Researcher: The target is a GDSL-like lipase/acylhydrolase family protein from Micrococcales: MRIAETVGAPRVVLSSIPPLDDAPELATELNSYLEDLAGEQGWEWVDAAAGLRDGERFAPGMASDGVHPTQEGARVIGEAVREAVSG

The starting design is a 91-residue minibinder: NEAVEAAKLQFEEALEGLKSSKKAKAVPVDTKEAYRYKGDLEKAKKALKKAIEKALKEAESKSPEELKKEFEEAVKKGKFWGFFQGLYKIN

Folding the sequences together gives this model.
Amino acid sequence: MRIAETVGAPRVVLSSIPPLDDAPELATELNSYLEDLAGEQGWEWVDAAAGLRDGERFAPGMASDGVHPTQEGARVIGEAVREAVSG
Amino acid sequence: NEAVEAAKLQFEEALEGLKSSKKAKAVPVDTKEAYRYKGDLEKAKKALKKAIEKALKEAESKSPEELKKEFEEAVKKGKFWGFFQGLYKIN
Repeated sequence: MRIAETVGAPRVVLSSIPPLDDAPELATELNSYLEDLAGEQGWEWVDAAAGLRDGERFAPGMASDGVHPTQEGARVIGEAVREAVSG
Repeated sequence: NEAVEAAKLQFEEALEGLKSSKKAKAVPVDTKEAYRYKGDLEKAKKALKKAIEKALKEAESKSPEELKKEFEEAVKKGKFWGFFQGLYKIN
């Protein structure tokens, strides 16, 4: 395929997934796996969910149901992604 | 509803970072299949990798606007089980 040579190699930034309060160890292990996968693929890794966590669960105010981030949690993720890509 | 609004804000914040790159895309990844395997970490990992590969492949032919629309529709249906992930393509 010659299109990639013409355009240049794409930059991929993979972000962490938020916690799961009902399965905190699963989210932690999946994030470890995603970071390793990014390294294997040559993708950048950003732990965008770092500011959402208190331990392995959502910090207060970051999710309404233990799964979906609140508006504040969503802002934290977006800020981290924006910072990672603005280089 | 609150979950829908949070997902929109998350997507909008990622798009704000993308405005400086004409080729970057925010690619939603469906984590539903991975979460079916809460008791089997290896199956959960495999399902998550497959979901990422599918999302990246499908995103190759889609505009940023199409991807935003698909994310919003999935959230409205209450079927977005995972988390917003921003994958960016930059020249």

How does it sit?

Modeller: Every structure and binding outcome here is a model's prediction, with nothing measured. The binder's first helix lies against target His68, Ala74 and Ile77. Its second reaches target Leu20, and its third covers target Leu30, Tyr33, Leu34 and Trp43. Its second strand runs alongside the target strand from Arg11 to Ser15.

Researcher: Call the best design so far the baseline. Explain what the first round, V4S with W81N, does to binding.

Modeller: Binder Val4, in the first helix, and Trp81, in a loop, have no steady target contact. The pair is predicted to enhance binding and becomes the baseline. Neither new residue makes steady contact either, so the contacts leave the gain unexplained.

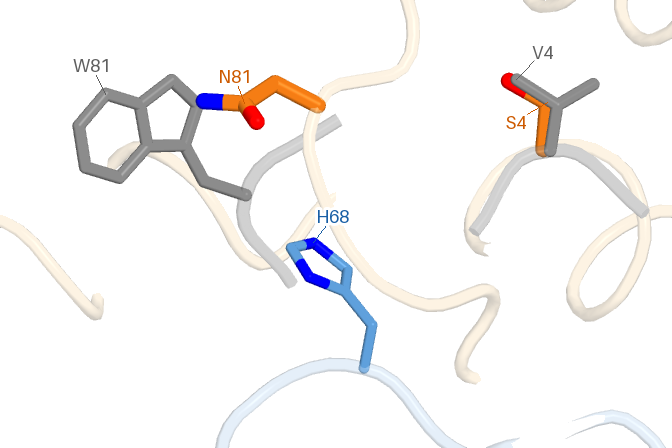
W81N and V4S are shown with target His68, with old side chains gray, new ones orange and target residues blue. In every panel, a dashed line is a polar contact in that particular model; the description keeps to bonds found in a majority of the models.

Researcher: Is A14T with L56M worth pursuing?

Modeller: Binder Ala14, in the first helix, lacks a steady partner; Leu56, in the third, rests on target Trp43. Predicted binding is about unchanged, so the baseline stays. The threonine grazes target Ile77 and Gly78, and the methionine meets target Val12, perhaps trading one hydrophobic contact for another.

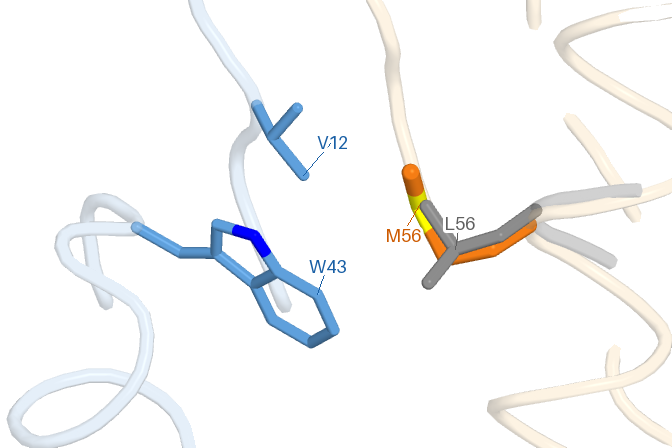
L56M is shown with target Val12 and Trp43.

Researcher: How does Q85S with I90V compare with the baseline?

Modeller: On the binder strand, Gln85 touches target Ile17, while Ile90 pairs backbones with target Arg11 and contacts both it and Val85. Predicted affinity closely matches the baseline, which stays. The serine only brushes target Leu14 and Ser15, and the valine target Pro10; why these thinner contacts cost so little is unclear.

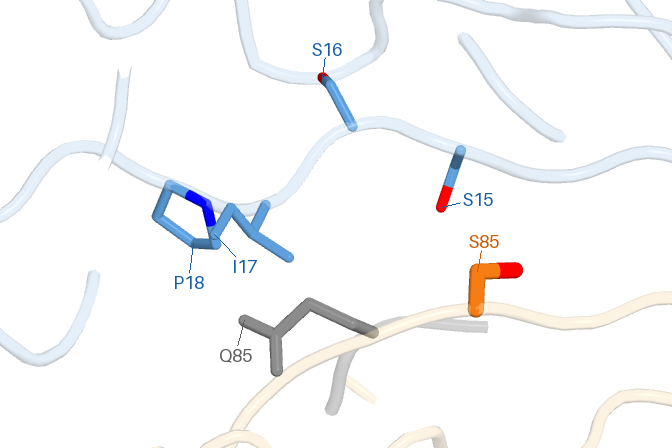
Q85S is shown with target Ser15 through Pro18.

Researcher: Does binding get worse or better with Y35V and F83Y?

Modeller: Binder Tyr35, in the second helix, lies against target Ile17 and Leu20; binder Phe83, in a loop, meets target Pro18. Worse, the model predicts. In a different pose, the new tyrosine touches target Ile17 and Pro18, but the valine has no steady partner. Losing the ring at 35 may remove an anchor.

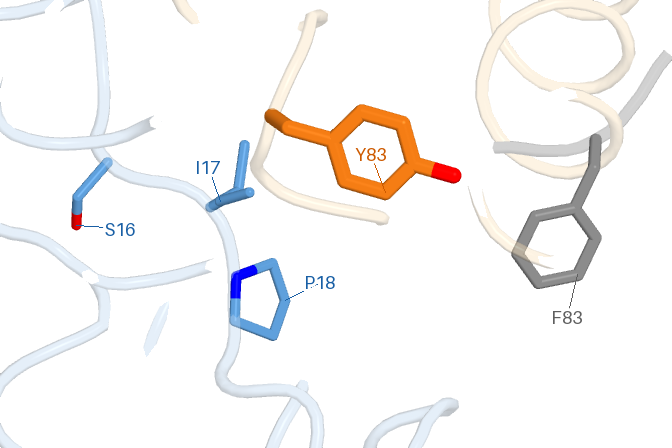
F83Y is shown with target Ser16, Ile17 and Pro18, the old binder overlaid.

Researcher: Is binding diminished by Y35N with K89S?

Modeller: Binder Tyr35 covers target Ile17 and Leu20, and the strand's Lys89 meets target Pro10. Yes, predicted binding is diminished. The asparagine loses steady contact and the serine only skims the proline. The pose shifts, bringing the first helix onto target Leu20, Ala23 and Leu26, possibly because asparagine cannot cover the tyrosine's hydrophobic patch.

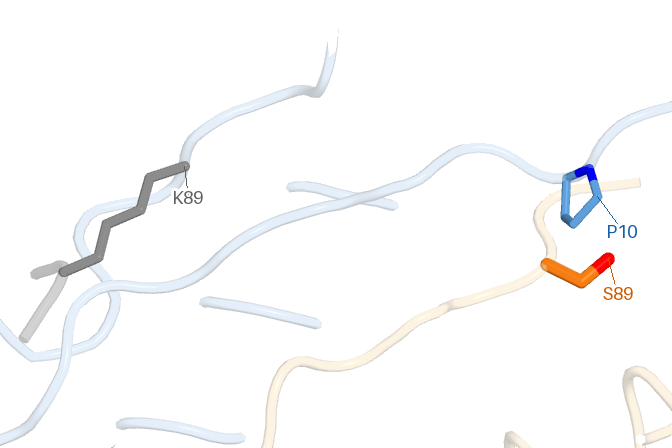
K89S is shown with target Pro10, the old binder overlaid.

Researcher: Explain what K45W with G86N does.

Modeller: Binder Lys45, in the third helix, leans on target Tyr33; binder Gly86, in the strand, pairs backbones with target Ser15. The replacements impair predicted binding. The pose shifts, and although tryptophan reaches target Leu30, Tyr33, Leu34 and Leu37, asparagine loses the backbone bond and merely grazes target Val13. Extra packing may not compensate for disturbed strand pairing.

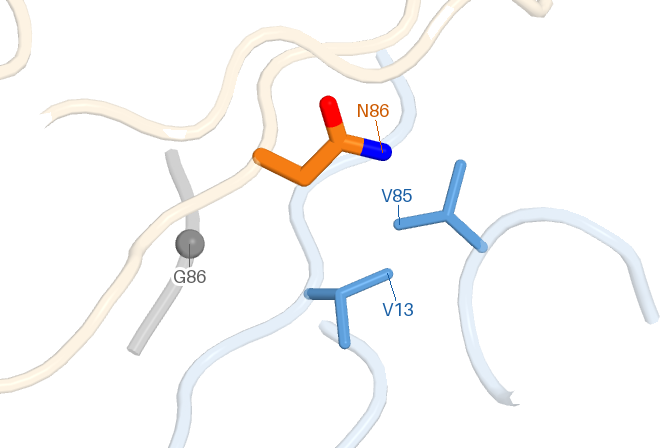
G86N is shown with target Val13 and Val85, the old binder overlaid.

Researcher: Is Y35H with I90G worth pursuing?

Modeller: Binder Tyr35 contacts target Ile17 and Leu20, and binder Ile90 holds target Arg11 and Val85. No, it is expected to bind worse. The pose changes and neither new residue makes steady contact, plausibly because histidine is more polar and glycine has no side chain to pack.

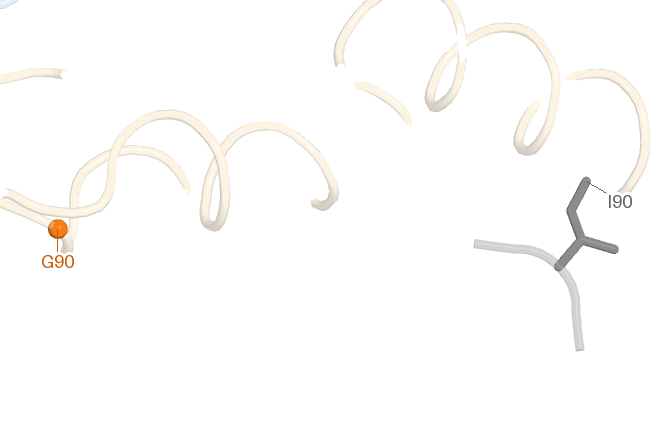
I90G is shown with the old binder overlaid and no target residue close enough to draw.

Researcher: How does L18F with L48R compare?

Modeller: Binder Leu18, in the first helix, touches target Val85; Leu48, in the third, sits on target Leu30 and Leu34. Computed affinity falls short of the baseline. Phenylalanine keeps its partner, but arginine retains only target Leu34. A charge probably suits that greasy patch poorly.

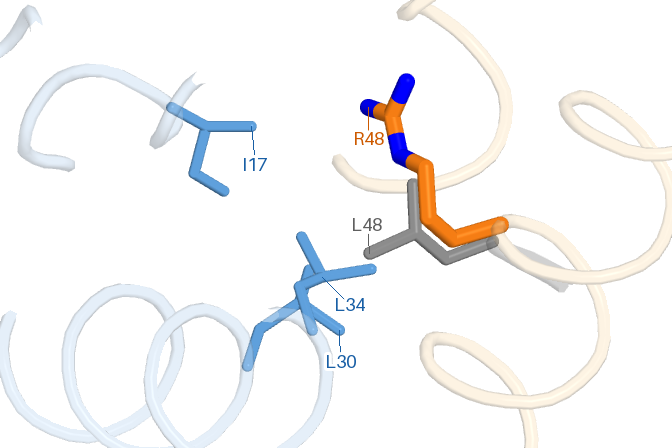
L48R is shown with target Ile17, Leu30 and Leu34.

Researcher: Is binding worse or better with E5K and I90V?

Modeller: Binder Glu5, in the first helix, has no steady contact, while Ile90 touches target Arg11 and Val85. Worse, by prediction. Lysine finds no steady partner; valine keeps the backbone bond but misses target Val85. Shorter reach may matter, though I90V was tolerated alongside Q85S, so the charge reversal could contribute.

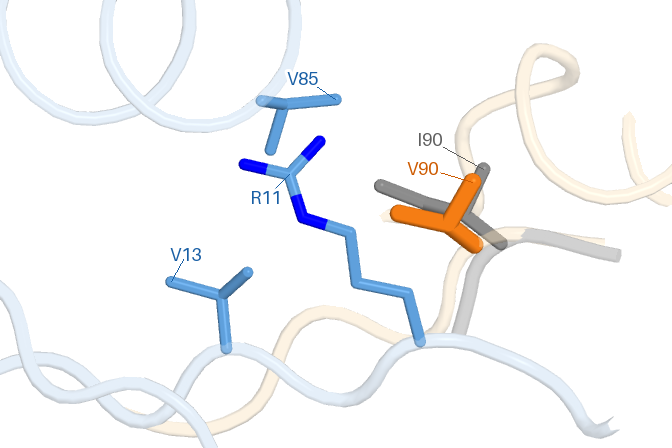
I90V is shown with target Arg11, Val13 and Val85.

Researcher: Does G17Y with K45L diminish binding?

Modeller: Binder Gly17, in the first helix, skims target Arg82 and Val85, while Lys45 rests on target Tyr33. Yes, modelled binding is diminished. The tyrosine lies against target Arg82 and the leucine against target Leu30 and Tyr33, added packing that does not explain the decline.

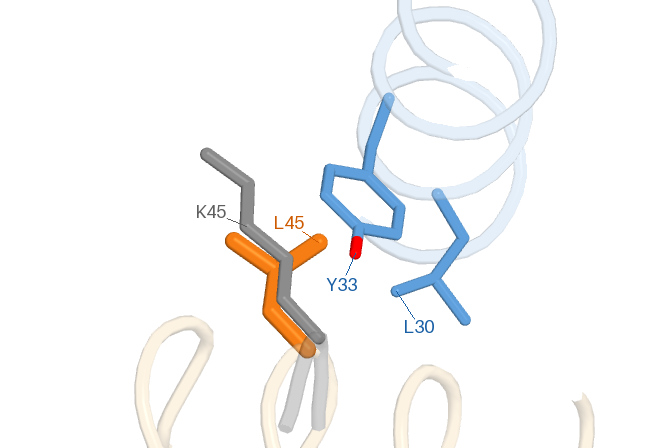
K45L is shown with target Leu30 and Tyr33.

Researcher: Explain the effect of Q85I with K89I.

Modeller: These binder strand positions touch target Ile17 and Pro10, respectively. The pair enhances predicted binding and joins the baseline. Both partners remain, while binder Leu9 gains target Arg75, binder Ala14 gains target Val81, and binder Asn81 makes a backbone hydrogen bond to target His68. Isoleucine favors strands and nonpolar neighbors, which may steady the whole interface.

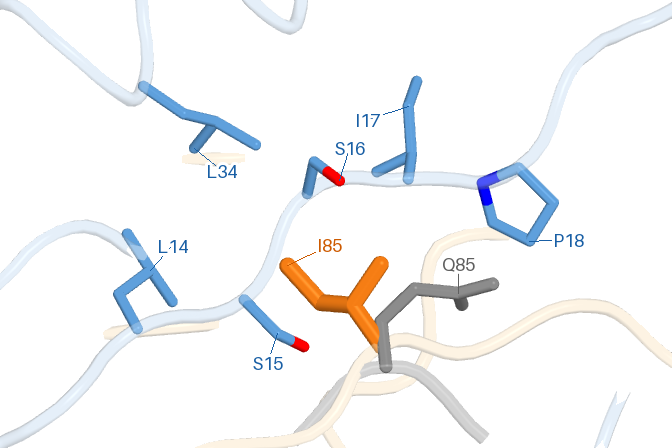
Q85I is shown with target Leu14 through Pro18 and Leu34.

Researcher: Is K45V with L48N worth pursuing?

Modeller: Binder Lys45 meets target Tyr33, and binder Leu48 covers target Leu30 and Leu34. No, predicted binding is far worse. No reliable pose emerges, so new contacts cannot be read. A polar asparagine facing those leucines is a plausible cause, though the valine may contribute.

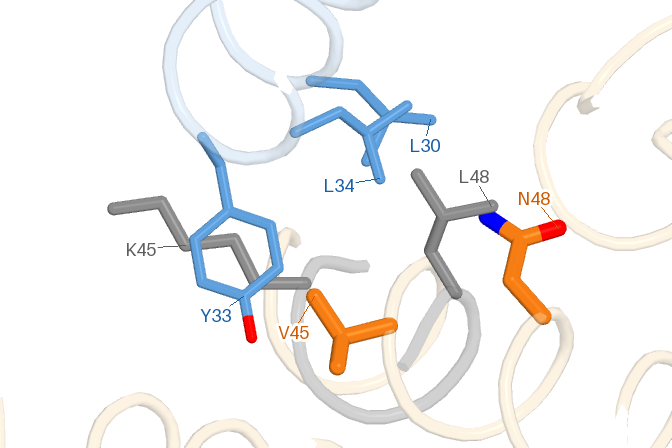
K45V and L48N are shown with target Leu30, Tyr33 and Leu34.

Researcher: How does A3F with T31V compare with the baseline?

Modeller: Binder Ala3, in the first helix, touches target His68; binder Thr31, in a loop, has no steady partner. The variant outperforms the baseline in predicted affinity and replaces it. Phenylalanine keeps the histidine contact and valine grazes target Ile17. Binder Ile85 and Tyr88 gain target Leu34 and Val85, respectively. A ring may cover the histidine better, but neither replacement is isolated.

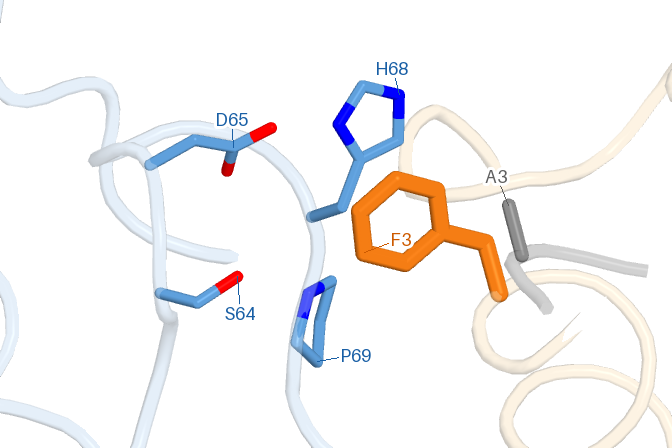
A3F is shown with target Ser64, Asp65, His68 and Pro69.

Researcher: Does K45S with Y88F make binding worse or better?

Modeller: Binder Lys45 touches target Tyr33. On the binder strand, Tyr88 pairs backbones with target Val13 and nestles against it, Val81 and Val85. Worse, the prediction says. Those contacts all persist, so the cause is uncertain; the lysine's long chain or the tyrosine's hydroxyl may matter.

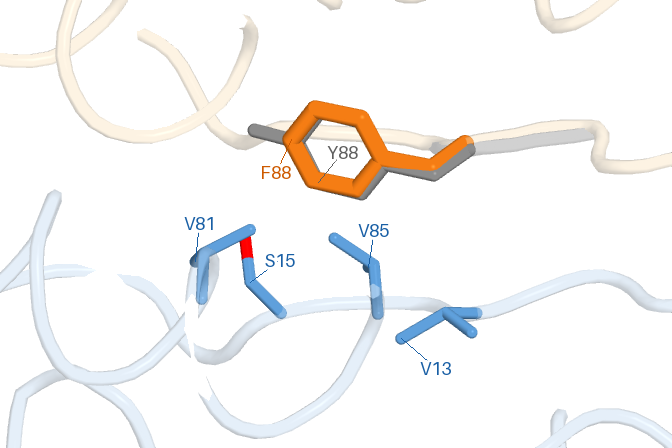
Y88F is shown with target Val13, Ser15, Val81 and Val85.

Researcher: Is binding diminished by Q10A with I90V?

Modeller: Binder Gln10, in the first helix, contacts target Ala74 and Ile77, while Ile90 holds target Arg11 and Val85. Yes, computed binding is diminished. Alanine keeps both partners, while valine again keeps target Arg11 but loses Val85. Both smaller side chains probably bury less surface.

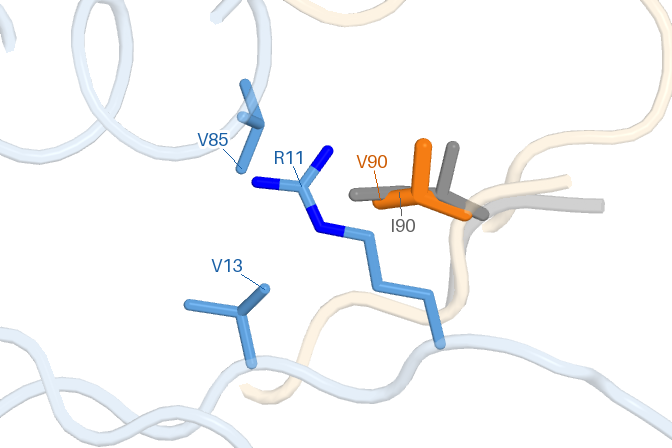
I90V is shown beside target Arg11, Val13 and Val85.

Researcher: Explain what N81R with Y88F does.

Modeller: Binder Asn81 hydrogen-bonds through its backbone to target His68, and binder Tyr88 contacts target Val13, Val81 and Val85. The pair is predicted to impair binding. Arginine rests on the histidine without that bond, phenylalanine keeps its contacts, and binder Leu87 leaves target Leu14. The lost bond may matter, as may the missing hydroxyl.

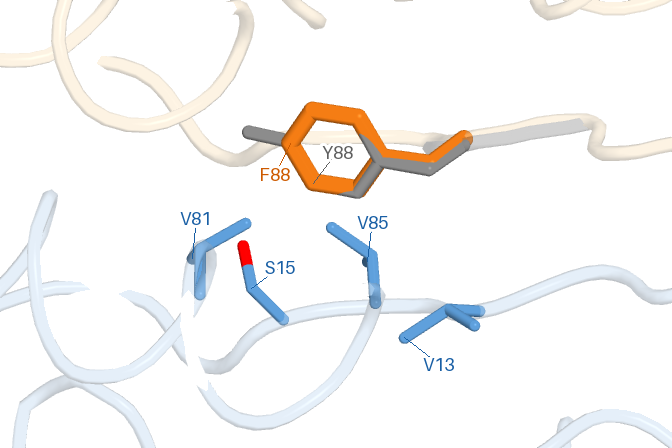
Y88F is shown beside target Val13, Ser15, Val81 and Val85.

Researcher: Is E13F with L48Y worth pursuing?

Modeller: Binder Glu13, in the first helix, touches target Gly78 and forms a salt bridge with target Arg82, near the like-charged Glu79. Binder Leu48 covers target Leu30 and Leu34. No, it is expected to bind far worse. Phenylalanine contacts target Arg75, Gly78 and Glu79 but forfeits the bridge. The new tyrosine adds target Ile17, while binder Tyr35 loses that partner and its hydrogen bond to target Pro18. Lost charge pairing and crowding are both plausible.

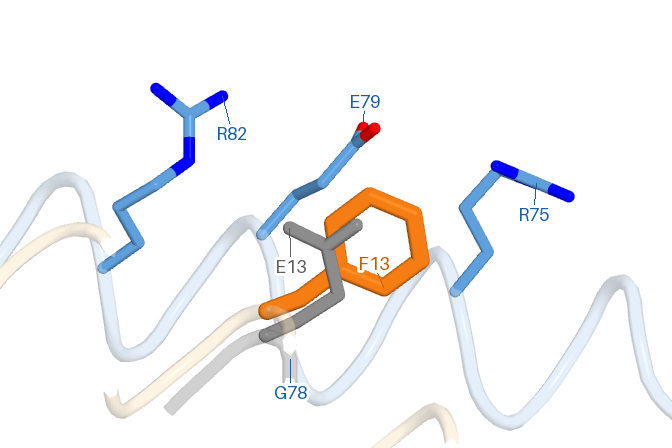
E13F is shown with target Arg75, Gly78, Glu79 and Arg82.

Researcher: How does I52F with F83W compare?

Modeller: Binder Ile52, in the third helix, meets target Trp43, and binder Phe83 now touches target Val67. Predicted affinity falls short of the baseline. The new phenylalanine adds target Met1 and Leu14, the tryptophan switches to target Leu20, and binder Lys49 leaves target Tyr33. Extra bulk may disturb the fit.

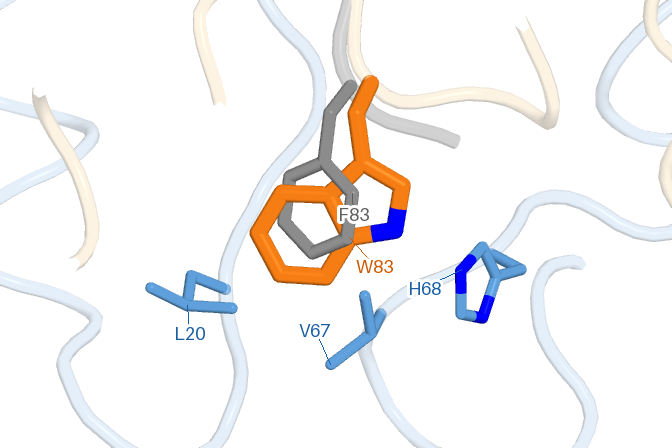
F83W is shown with target Leu20, Val67 and His68.

Researcher: Does binding get worse or better with E5N and Y88M?

Modeller: Binder Glu5 now brushes target Gln71, and binder Tyr88 sits against target Val13, Val81 and Val85. Worse, according to the model. Both positions keep their contacts, but binder Ile85 loses target Leu34 and binder Leu87 loses target Trp43. Flexible methionine may seat the strand less well.

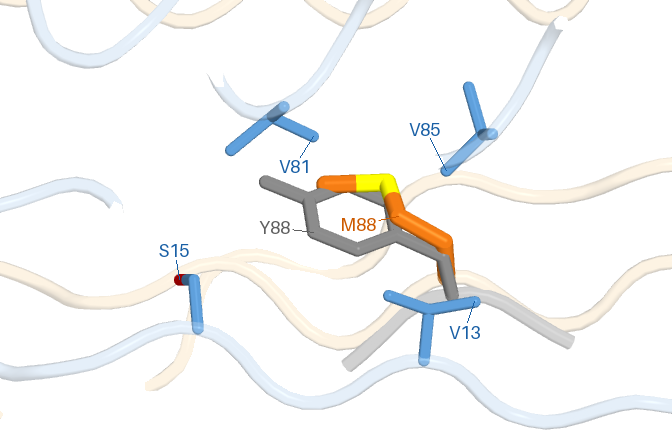
Y88M is shown with target Val13, Ser15, Val81 and Val85.

Researcher: Which design is best overall?

Modeller: The one carrying V4S, W81N, Q85I, K89I, A3F and T31V, with a confidently modelled interface and predicted binding far better than the start: NEFSEAAKLQFEEALEGLKSSKKAKAVPVDVKEAYRYKGDLEKAKKALKKAIEKALKEAESKSPEELKKEFEEAVKKGKFNGFFIGLYIIN

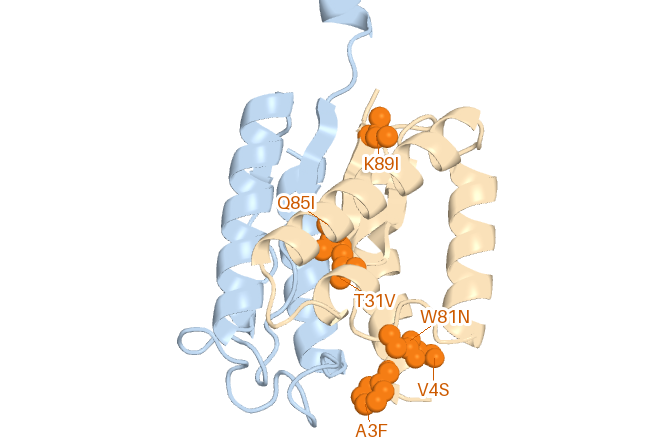
The final complex shows the target pale blue, the binder pale orange and side chains differing from the start as orange spheres.

Researcher: What does this target want from a binder?

Modeller: The predictions favor a binder strand that pairs through Gly86, Tyr88 and Ile90 with target Ser15, Val13 and Arg11, with isoleucines at 85 and 89. On the binder's helices, they favor aromatic Tyr35 over target Ile17 and Leu20, medium-sized hydrophobic Leu48 on target Leu30 and Leu34, long Lys45 against target Tyr33, and acidic Glu13 opposite target Arg82. Binder Phe3 and Asn81 engage target His68.

They disfavor charge, polarity or a large ring at 48, smaller residues at 35, replacing binder Lys45 or Tyr88, and added bulk at 52, 83 or 86. Since replacements came in pairs, each single-position preference is an inference, and extra contacts alone often failed to improve predicted binding.